The target is a secretion protein from Mycobacteriaceae, possibly a single domain of it.

Target sequence: MSGVIHYATPQIAEAAEQIAQAATQTEQNHQHSLQTVNANADNFGGRGSDAFQHVIATLNQQYAQSKETIARAGIVLTHCNDGMTDADGTSAAQY

Starting binder sequence: PLKEIRELFKEILKSILKAIEEIAPSEKIRKQLKENQKEDAKRYGKVLGYSPNTSPDEIIKAILA

The predicted pose of the binder on its target:
């Protein structure tokens, strides 16, 4: 059940684990940063202000780009690993 | 393939820190938002190959250098 993916080197396996944990940490940090901004809404002009809403939108946009970049890093790693496994996997997939 | 991934993570942290500098209206809030980034820096430092004992401040400083 587990371990369907074979990693070519220990360094690649470690990187895959760290990328997954980085994605989780980035989402948590996104929520924590939103909580910080919301808790300090008066310093941003108040929750109804254009300035406050712009800050929320900026954080949301920045973290969305960050999560997408982390996902791309995972895809890059998977493609590198698949290049090695793909030689074996292509034979198996012909079934 | 690790070098490309490390560069991607450096750019992520740089971009977030730059956004914090642009949006924070006071030093208190800037510090608080940057404190949130220390957990990211610690996690990203592992991807970048830093020891778990390397402080987040050192990792951030190295990435921004």
């Amino acid at each position: 059940m587990s371990g369907v993916i074979h990693y070519a080197t220990p360094q690649i396996a470690e990187a895959a684990e760290q990328i997954a944990q980085a994605a989780t940490q980035t989402e948590q940090n996104h929520q924590h940063s939103l909580q910080t901004v919301n808790a300090n809404a008066d310093n941003f002009g108040g929750r109804g202000s254009d300035a406050f809403q712009h800050v929320i939108a900026t954080l949301n946009q920045q973290y969305a780009q960050s999560k997408e970049t982390i996902a791309r890093a995972g895809i890059v790693l998977t493609h590198c690993n698949d290049g090695m496994t793909d030689a074996d996997g292509t034979s198996a997939a012909q079934y | 393939p690790l070098k490309e991934i490390r560069e991607l993570f450096k750019e992520i942290l740089k971009s977030i820190l730059k956004a914090i500098e642009e949006i924070a209206p006071s030093e208190k809030i800037r510090k608080q938002l940057k404190e949130n980034q220390k957990e990211d820096a610690k996690r990203y430092g592992k991807v970048l190959g830093y020891s778990p004992n390397t402080s987040p401040d050192e990792i951030i400083k190295a990435i921004l250098a």

Every structure and every change in binding described here is computed, not measured.

The first candidate puts arginine in place of the binder's Ile16, and the modeled complex is greatly stabilized. Isoleucine, on the binder's first helix, simply rests against target Gln62 and Tyr63. Arginine keeps that packing and adds hydrogen bonds to target Asn29, Gln62, Tyr63 and Ser66. A long side chain tipped with hydrogen-bond donors seems to suit this polar patch. This candidate becomes the current lead.

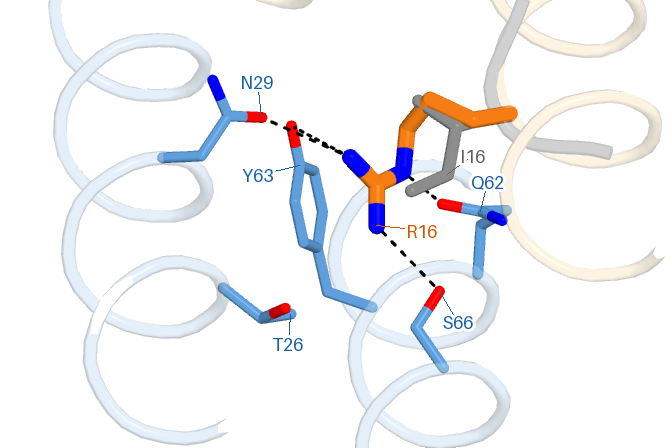
Arginine (orange) in place of Ile16 (gray), with target Thr26, Asn29, Gln62, Tyr63 and Ser66 in blue. Throughout, dashed lines are the polar contacts of just the one model drawn; the text goes by what most predictions agree on, which may be fewer bonds.

If the binder's second helix acquires aspartate in place of Glu39, phenylalanine in place of Tyr44 and tyrosine in place of Lys46, the complex is expected to be less stable. The shorter aspartate loses a hydrogen bond to target His32, and phenylalanine lacks the hydroxyl that bonds to target Thr26. Position 46 still meets target Gln18. Either loss could matter, and the current lead stands.

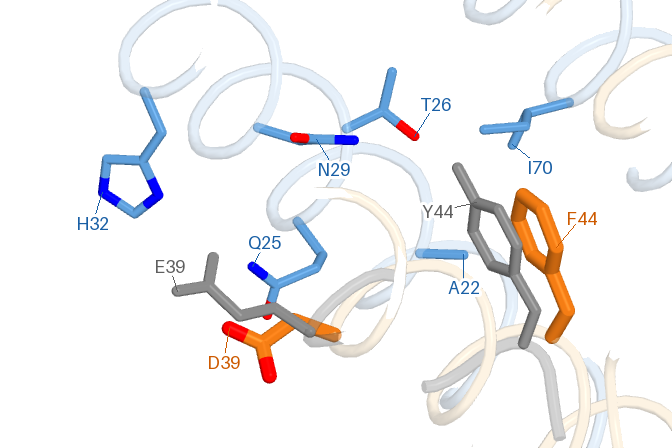
Phenylalanine in place of Tyr44 and aspartate in place of Glu39, with target Ala22, Gln25, Thr26 and His32.

Valine in place of Leu8 and lysine in place of Arg16 leave the binder's predicted hold far looser than the current lead's. No reliable bound arrangement emerges, so there are no new contacts to inspect. Valine may fall short of target Thr69, Arg72 and Ala73, and lysine may not reproduce arginine's hydrogen bonds. Both mutations are dropped.

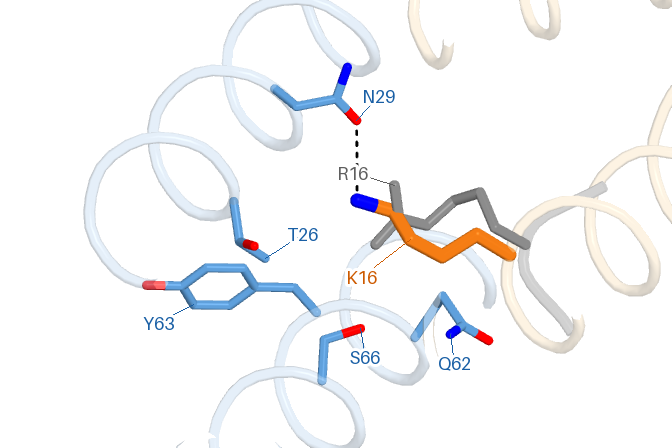
Lysine in place of Arg16, with target Asn29, Gln62, Tyr63 and Ser66.

A candidate with isoleucine in place of Leu8, glutamate in place of Asn36 and methionine in place of Gln37 is predicted to associate far less readily, and is set aside. Methionine cannot replace glutamine's hydrogen bonds to target Asn29, Ser33 and Tyr63. Glutamate bonds to target Ser33 instead of Asn29 and Thr36, and isoleucine loses target Arg72. With binder Arg16 also shedding bonds, a disrupted polar network is a plausible cause.

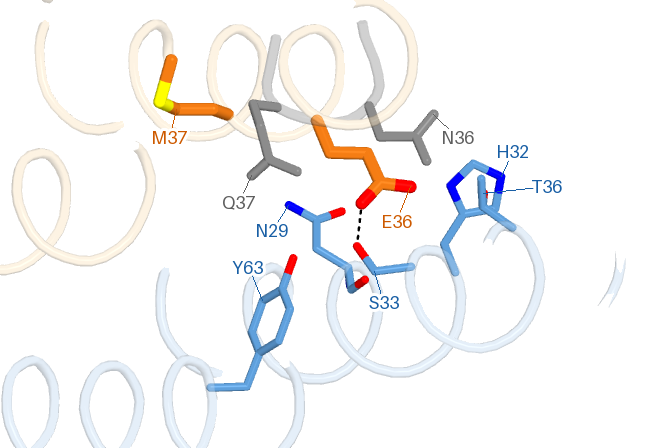
Glutamate in place of Asn36 and methionine in place of Gln37, with target Asn29, Ser33, Thr36 and Tyr63.

With asparagine in place of Asp40, predicted affinity sinks below the current lead's. Both side chains lie against target Asn29, but aspartate hydrogen-bonds to target Gln25, whereas asparagine bonds to Asn29 itself. Since their sizes are similar, the charge or the bonding partner probably makes the difference. Aspartate stays.

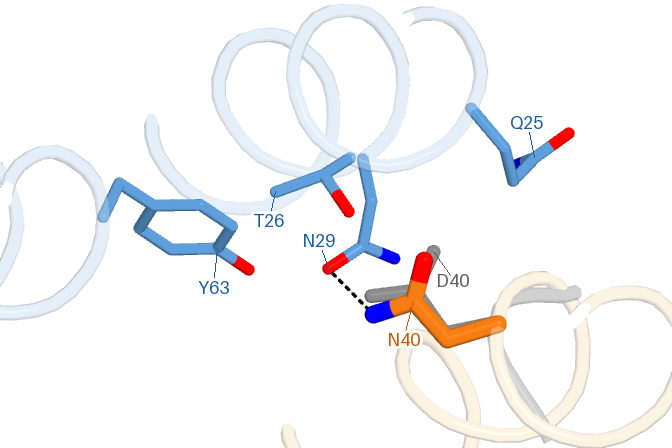
Asparagine in place of Asp40, with target Gln25, Thr26, Asn29 and Tyr63.

When glutamine in place of Ile12, lysine in place of Arg16 and tyrosine in place of Leu33 are modeled, the complex is strongly destabilized. The binder cannot be placed with confidence, so only the old contacts offer clues. Besides removing the arginine, the mutations replace aliphatic side chains that fit against target Ser66, Thr69 and Ile70 (position 12) and target Ser33 and Thr36 (position 33). None is kept.

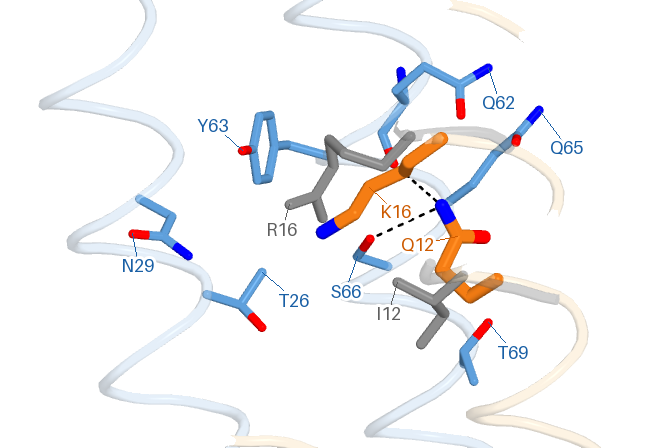
Lysine in place of Arg16 and glutamine in place of Ile12, with target Gln62, Tyr63, Ser66 and Thr69.

Assuming the binder acquires tryptophan in place of Arg16, the complex is predicted to be far less stable. The ring covers target Leu59, Gln62 and Tyr63 but makes none of arginine's hydrogen bonds. This single mutation suggests that bulk cannot substitute for polar contacts here, and arginine remains.

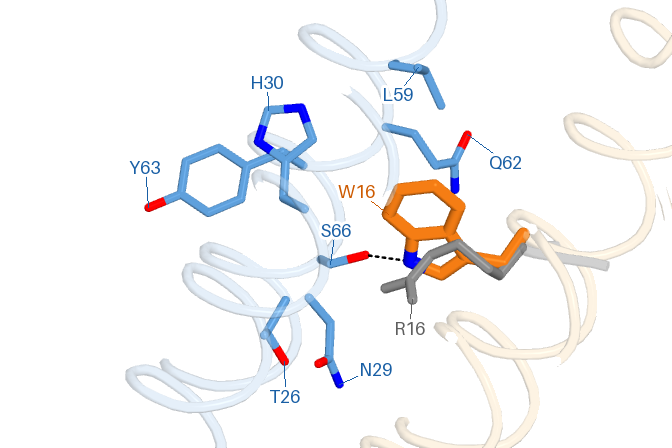
Tryptophan in place of Arg16, with target Asn29, Leu59, Gln62, Tyr63 and Ser66.

Lysine in place of Leu2 and alanine in place of Arg43 leave the computed hold about as it was. Leu2 only grazes target Ala15, and lysine finds no lasting partner. Alanine retains target Ala22 but gives up hydrogen bonds to target Gln18 and Gln21, which suggests that those bonds contribute little. The current lead is unchanged.

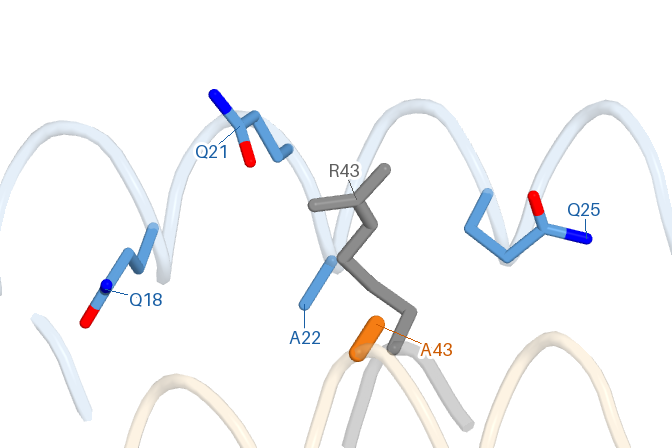
Alanine in place of Arg43, with target Gln18, Gln21, Ala22 and Gln25.

The candidate with proline in place of Asn36 and tyrosine in place of Arg43 is predicted to associate more readily than the current lead. Proline loses a hydrogen bond to target Thr36 but keeps the backbone bond to target Asn29, nestling against that residue and target His32. Tyrosine lies along target Gln21, Ala22 and Gln25 without arginine's hydrogen bonds. A better surface fit may explain the gain, though neither mutation can be credited alone. Both are carried forward.

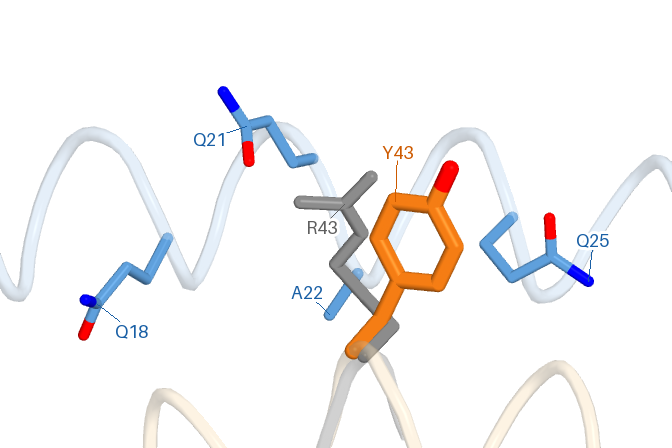
Tyrosine in place of Arg43, with target Gln18, Gln21, Ala22 and Gln25.

With lysine in place of Arg6, predicted affinity falls below the current lead's. Neither side chain makes steady contact with the target from this first-helix position. Elsewhere, binder Gln37 and Asp40 lose hydrogen bonds to target Asn29 and Gln25, respectively, but the local contacts do not explain why. The candidate is set aside.

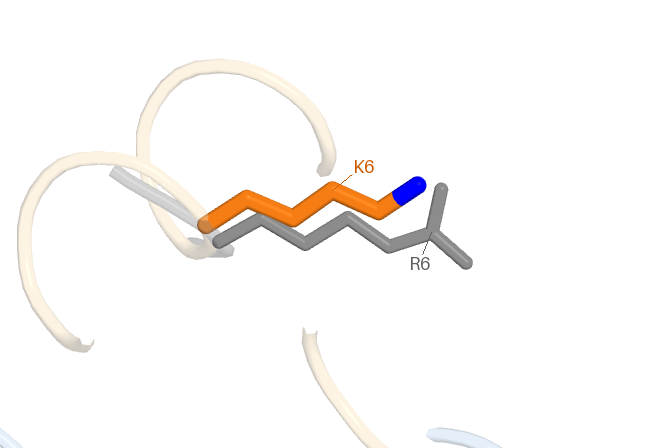
Lysine in place of Arg6, with no target residue near enough to draw.

Modeling aspartate in place of Arg16 and threonine in place of Asp40 greatly destabilizes the complex. Aspartate still hydrogen-bonds to target Gln62 and Ser66 but lacks arginine's packing against target Gln62 and Tyr63. Threonine bonds to target Asn29 and loses Gln25. Polarity without the appropriate shape and charge may be insufficient, and neither mutation is kept.

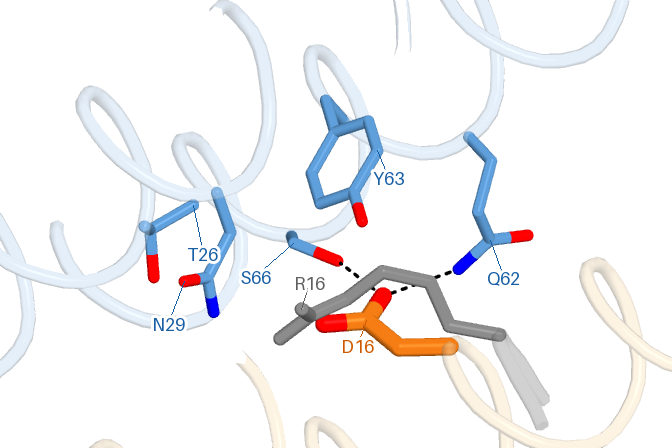
Aspartate in place of Arg16, with target Asn29, Gln62, Tyr63 and Ser66.

If the binder takes aspartate in place of Glu39 on its own, the complex is expected to be far less stable. Glutamate leans on target Gln25, which aspartate, one methylene shorter, scarcely reaches. Binder Arg16 also loses its backbone bond to target Gln62. Charge is conserved, so length probably matters, although the contact changes look modest for so large an effect. Glutamate stays.

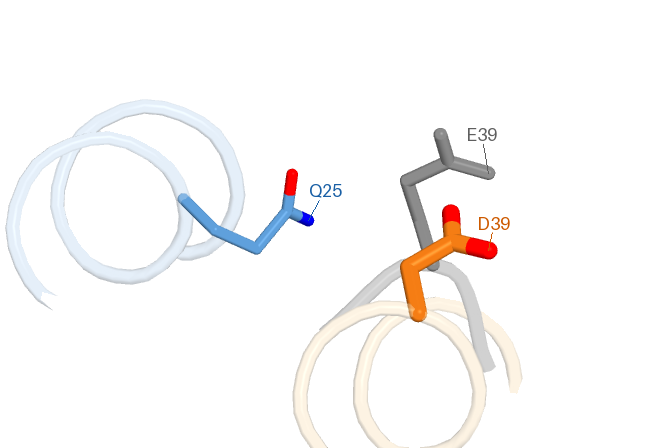
Aspartate in place of Glu39, with target Gln25.

Valine in place of Arg16, aspartate in place of Pro36 and phenylalanine in place of Tyr43 leave the predicted hold far looser. Phenylalanine preserves tyrosine's contacts, and aspartate adds a hydrogen bond to target His32. Valine, however, retains only packing against target Gln62, making it the likeliest cause. Binder Phe9 also loses its hydrophobic partners. The current lead stands.

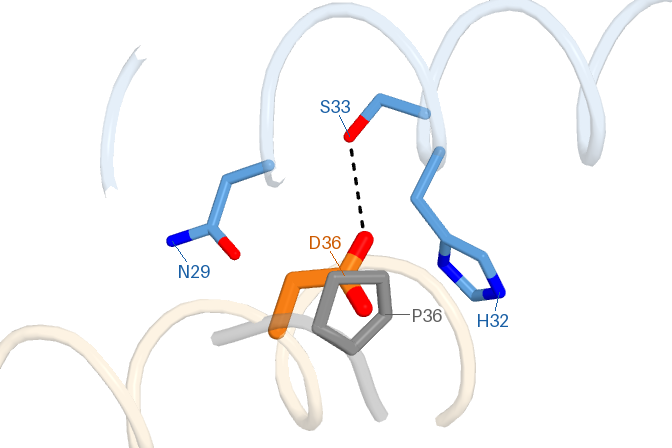
Aspartate in place of Pro36, with target Asn29, His32 and Ser33.

A binder with proline in place of Ser15 and alanine in place of Asp40 is predicted to associate far less readily. Serine's hydrogen bond to target Gln62 disappears, as do aspartate's to target Gln25 and Asn29. Proline has no backbone amide hydrogen and may also distort the first helix, even though the second accommodates one at position 36. Neither mutation goes forward.

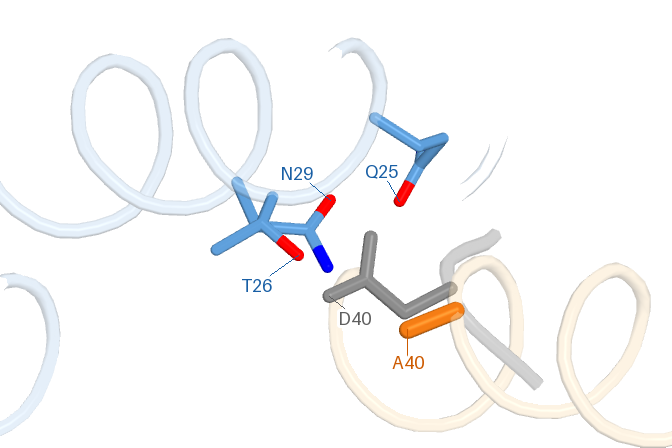
Alanine in place of Asp40, with target Gln25, Thr26 and Asn29.

With serine in place of Arg16, asparagine in place of Pro36 and threonine in place of Gln37, computed affinity sinks far below the current lead's. Asparagine keeps the backbone bond to target Asn29, but serine only brushes target Gln62, and threonine loses glutamine's bonds to target Asn29 and Tyr63. Serine and threonine appear too short to span the gap, and the candidate is dropped.

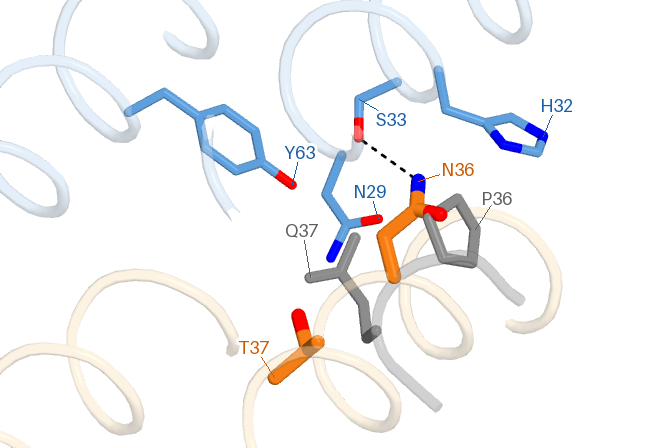
Asparagine in place of Pro36 and threonine in place of Gln37, with target Asn29, His32, Ser33 and Tyr63.

When serine in place of Pro1, lysine in place of Arg6 and asparagine in place of Ser26 are modeled, the complex is stabilized. Serine touches target Cys80 more lightly than proline does, lysine still has no steady partner, and asparagine, in the loop between the helices, just reaches target Asn43. Binder Ile5 and Leu8 gain packing against target Val76 and Ala73, respectively, so the first helix may sit better. That explanation is tentative, since poorer candidates gain the same contacts. All three mutations join the current lead, including the lysine that is unfavorable alone.

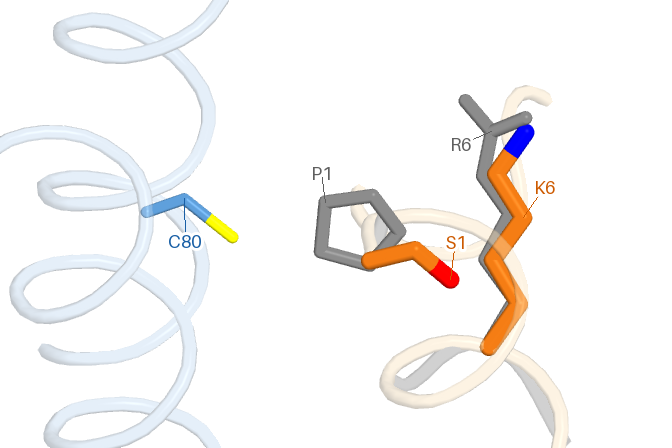
Serine in place of Pro1 and lysine in place of Arg6, with target Cys80.

Should the binder acquire tyrosine in place of Pro25, histidine in place of Ile29 and valine in place of Tyr44, the complex is predicted to be far less stable. In the loop, tyrosine meets target Ala51 instead of Asn43 and Phe44. Histidine keeps target Phe44 but loses Asn40 and Asn43, while valine gives up target Ala22, Thr26 and Ile70. With losses at both ends of the second helix, no single mutation can be blamed, and none is kept.

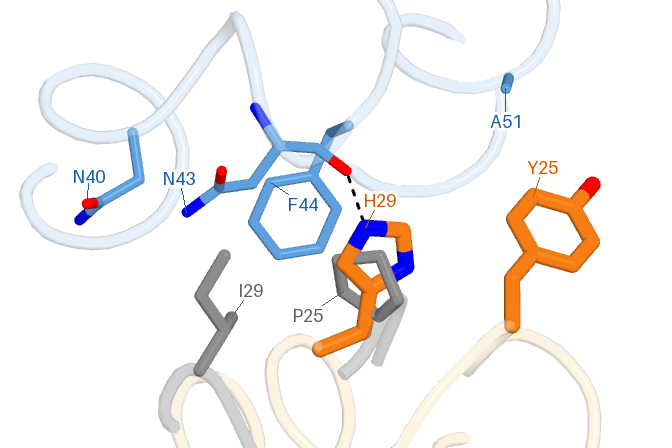
Histidine in place of Ile29 and tyrosine in place of Pro25, with target Asn40, Asn43, Phe44 and Ala51.

Histidine in place of Gln37, tryptophan in place of Tyr43 and leucine in place of Tyr44 leave the predicted hold looser. Tryptophan adds contact with target Gln18, but neither histidine nor leucine engages the target steadily. The lost hydrogen bonds to target Asn29, Tyr63 and Thr26, along with Tyr44's packing, probably outweigh that addition. The current lead stands.

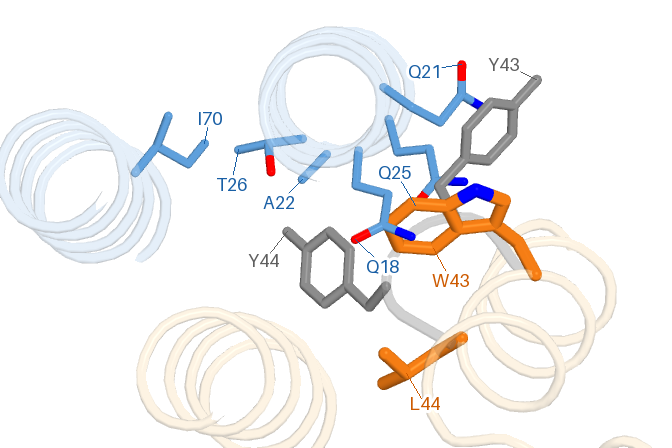
Tryptophan in place of Tyr43 and leucine in place of Tyr44, with target Gln18, Ala22, Thr26 and Ile70.

The best design overall carries Ser1, Lys6, Arg16, Asn26, Pro36 and Tyr43. It is predicted to bind far better than the starting binder, with a confidently modeled interface.

Final binder sequence: SLKEIKELFKEILKSRLKAIEEIAPNEKIRKQLKEPQKEDAKYYGKVLGYSPNTSPDEIIKAILA

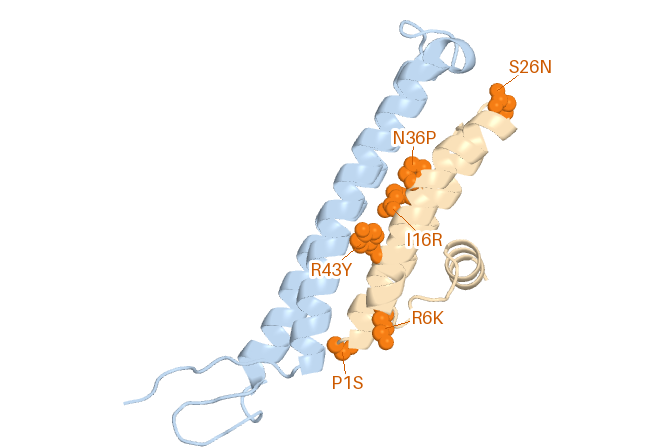
The whole final complex, with the target pale blue, the binder pale orange and the side chains that differ from the start as orange spheres.

Against this target, the predictions favor a polar center flanked by hydrophobic packing. The clearest preference is arginine at binder position 16, which both lies against target Gln62 and Tyr63 and forms hydrogen bonds in that patch. Single mutations also support the binder's long Glu39 beside target Gln25 and its charged Asp40 between target Gln25 and Asn29. Evidence from combined mutations, which is less direct, favors binder Ser15 bonding to target Gln62, binder Gln37 bridging target Asn29 and Tyr63, and binder Tyr44 offering a ring to target Ala22 and Ile70 and a hydroxyl to target Thr26. Binder Pro36 and Tyr43 are favored as a pair.

Around that center, the best model keeps the binder's nonpolar Ile5, Leu8, Phe9, Ile12 and Ile23 against the target helices, and its Pro25, Ile29 and Leu33 along the target stretch from Ser33 to Phe44, although none is tested individually. The predictions disfavor replacing Arg16, shortening the central polar side chains or trading their hydrogen bonds for hydrophobic bulk. They also caution against assuming that a conservative mutation is harmless.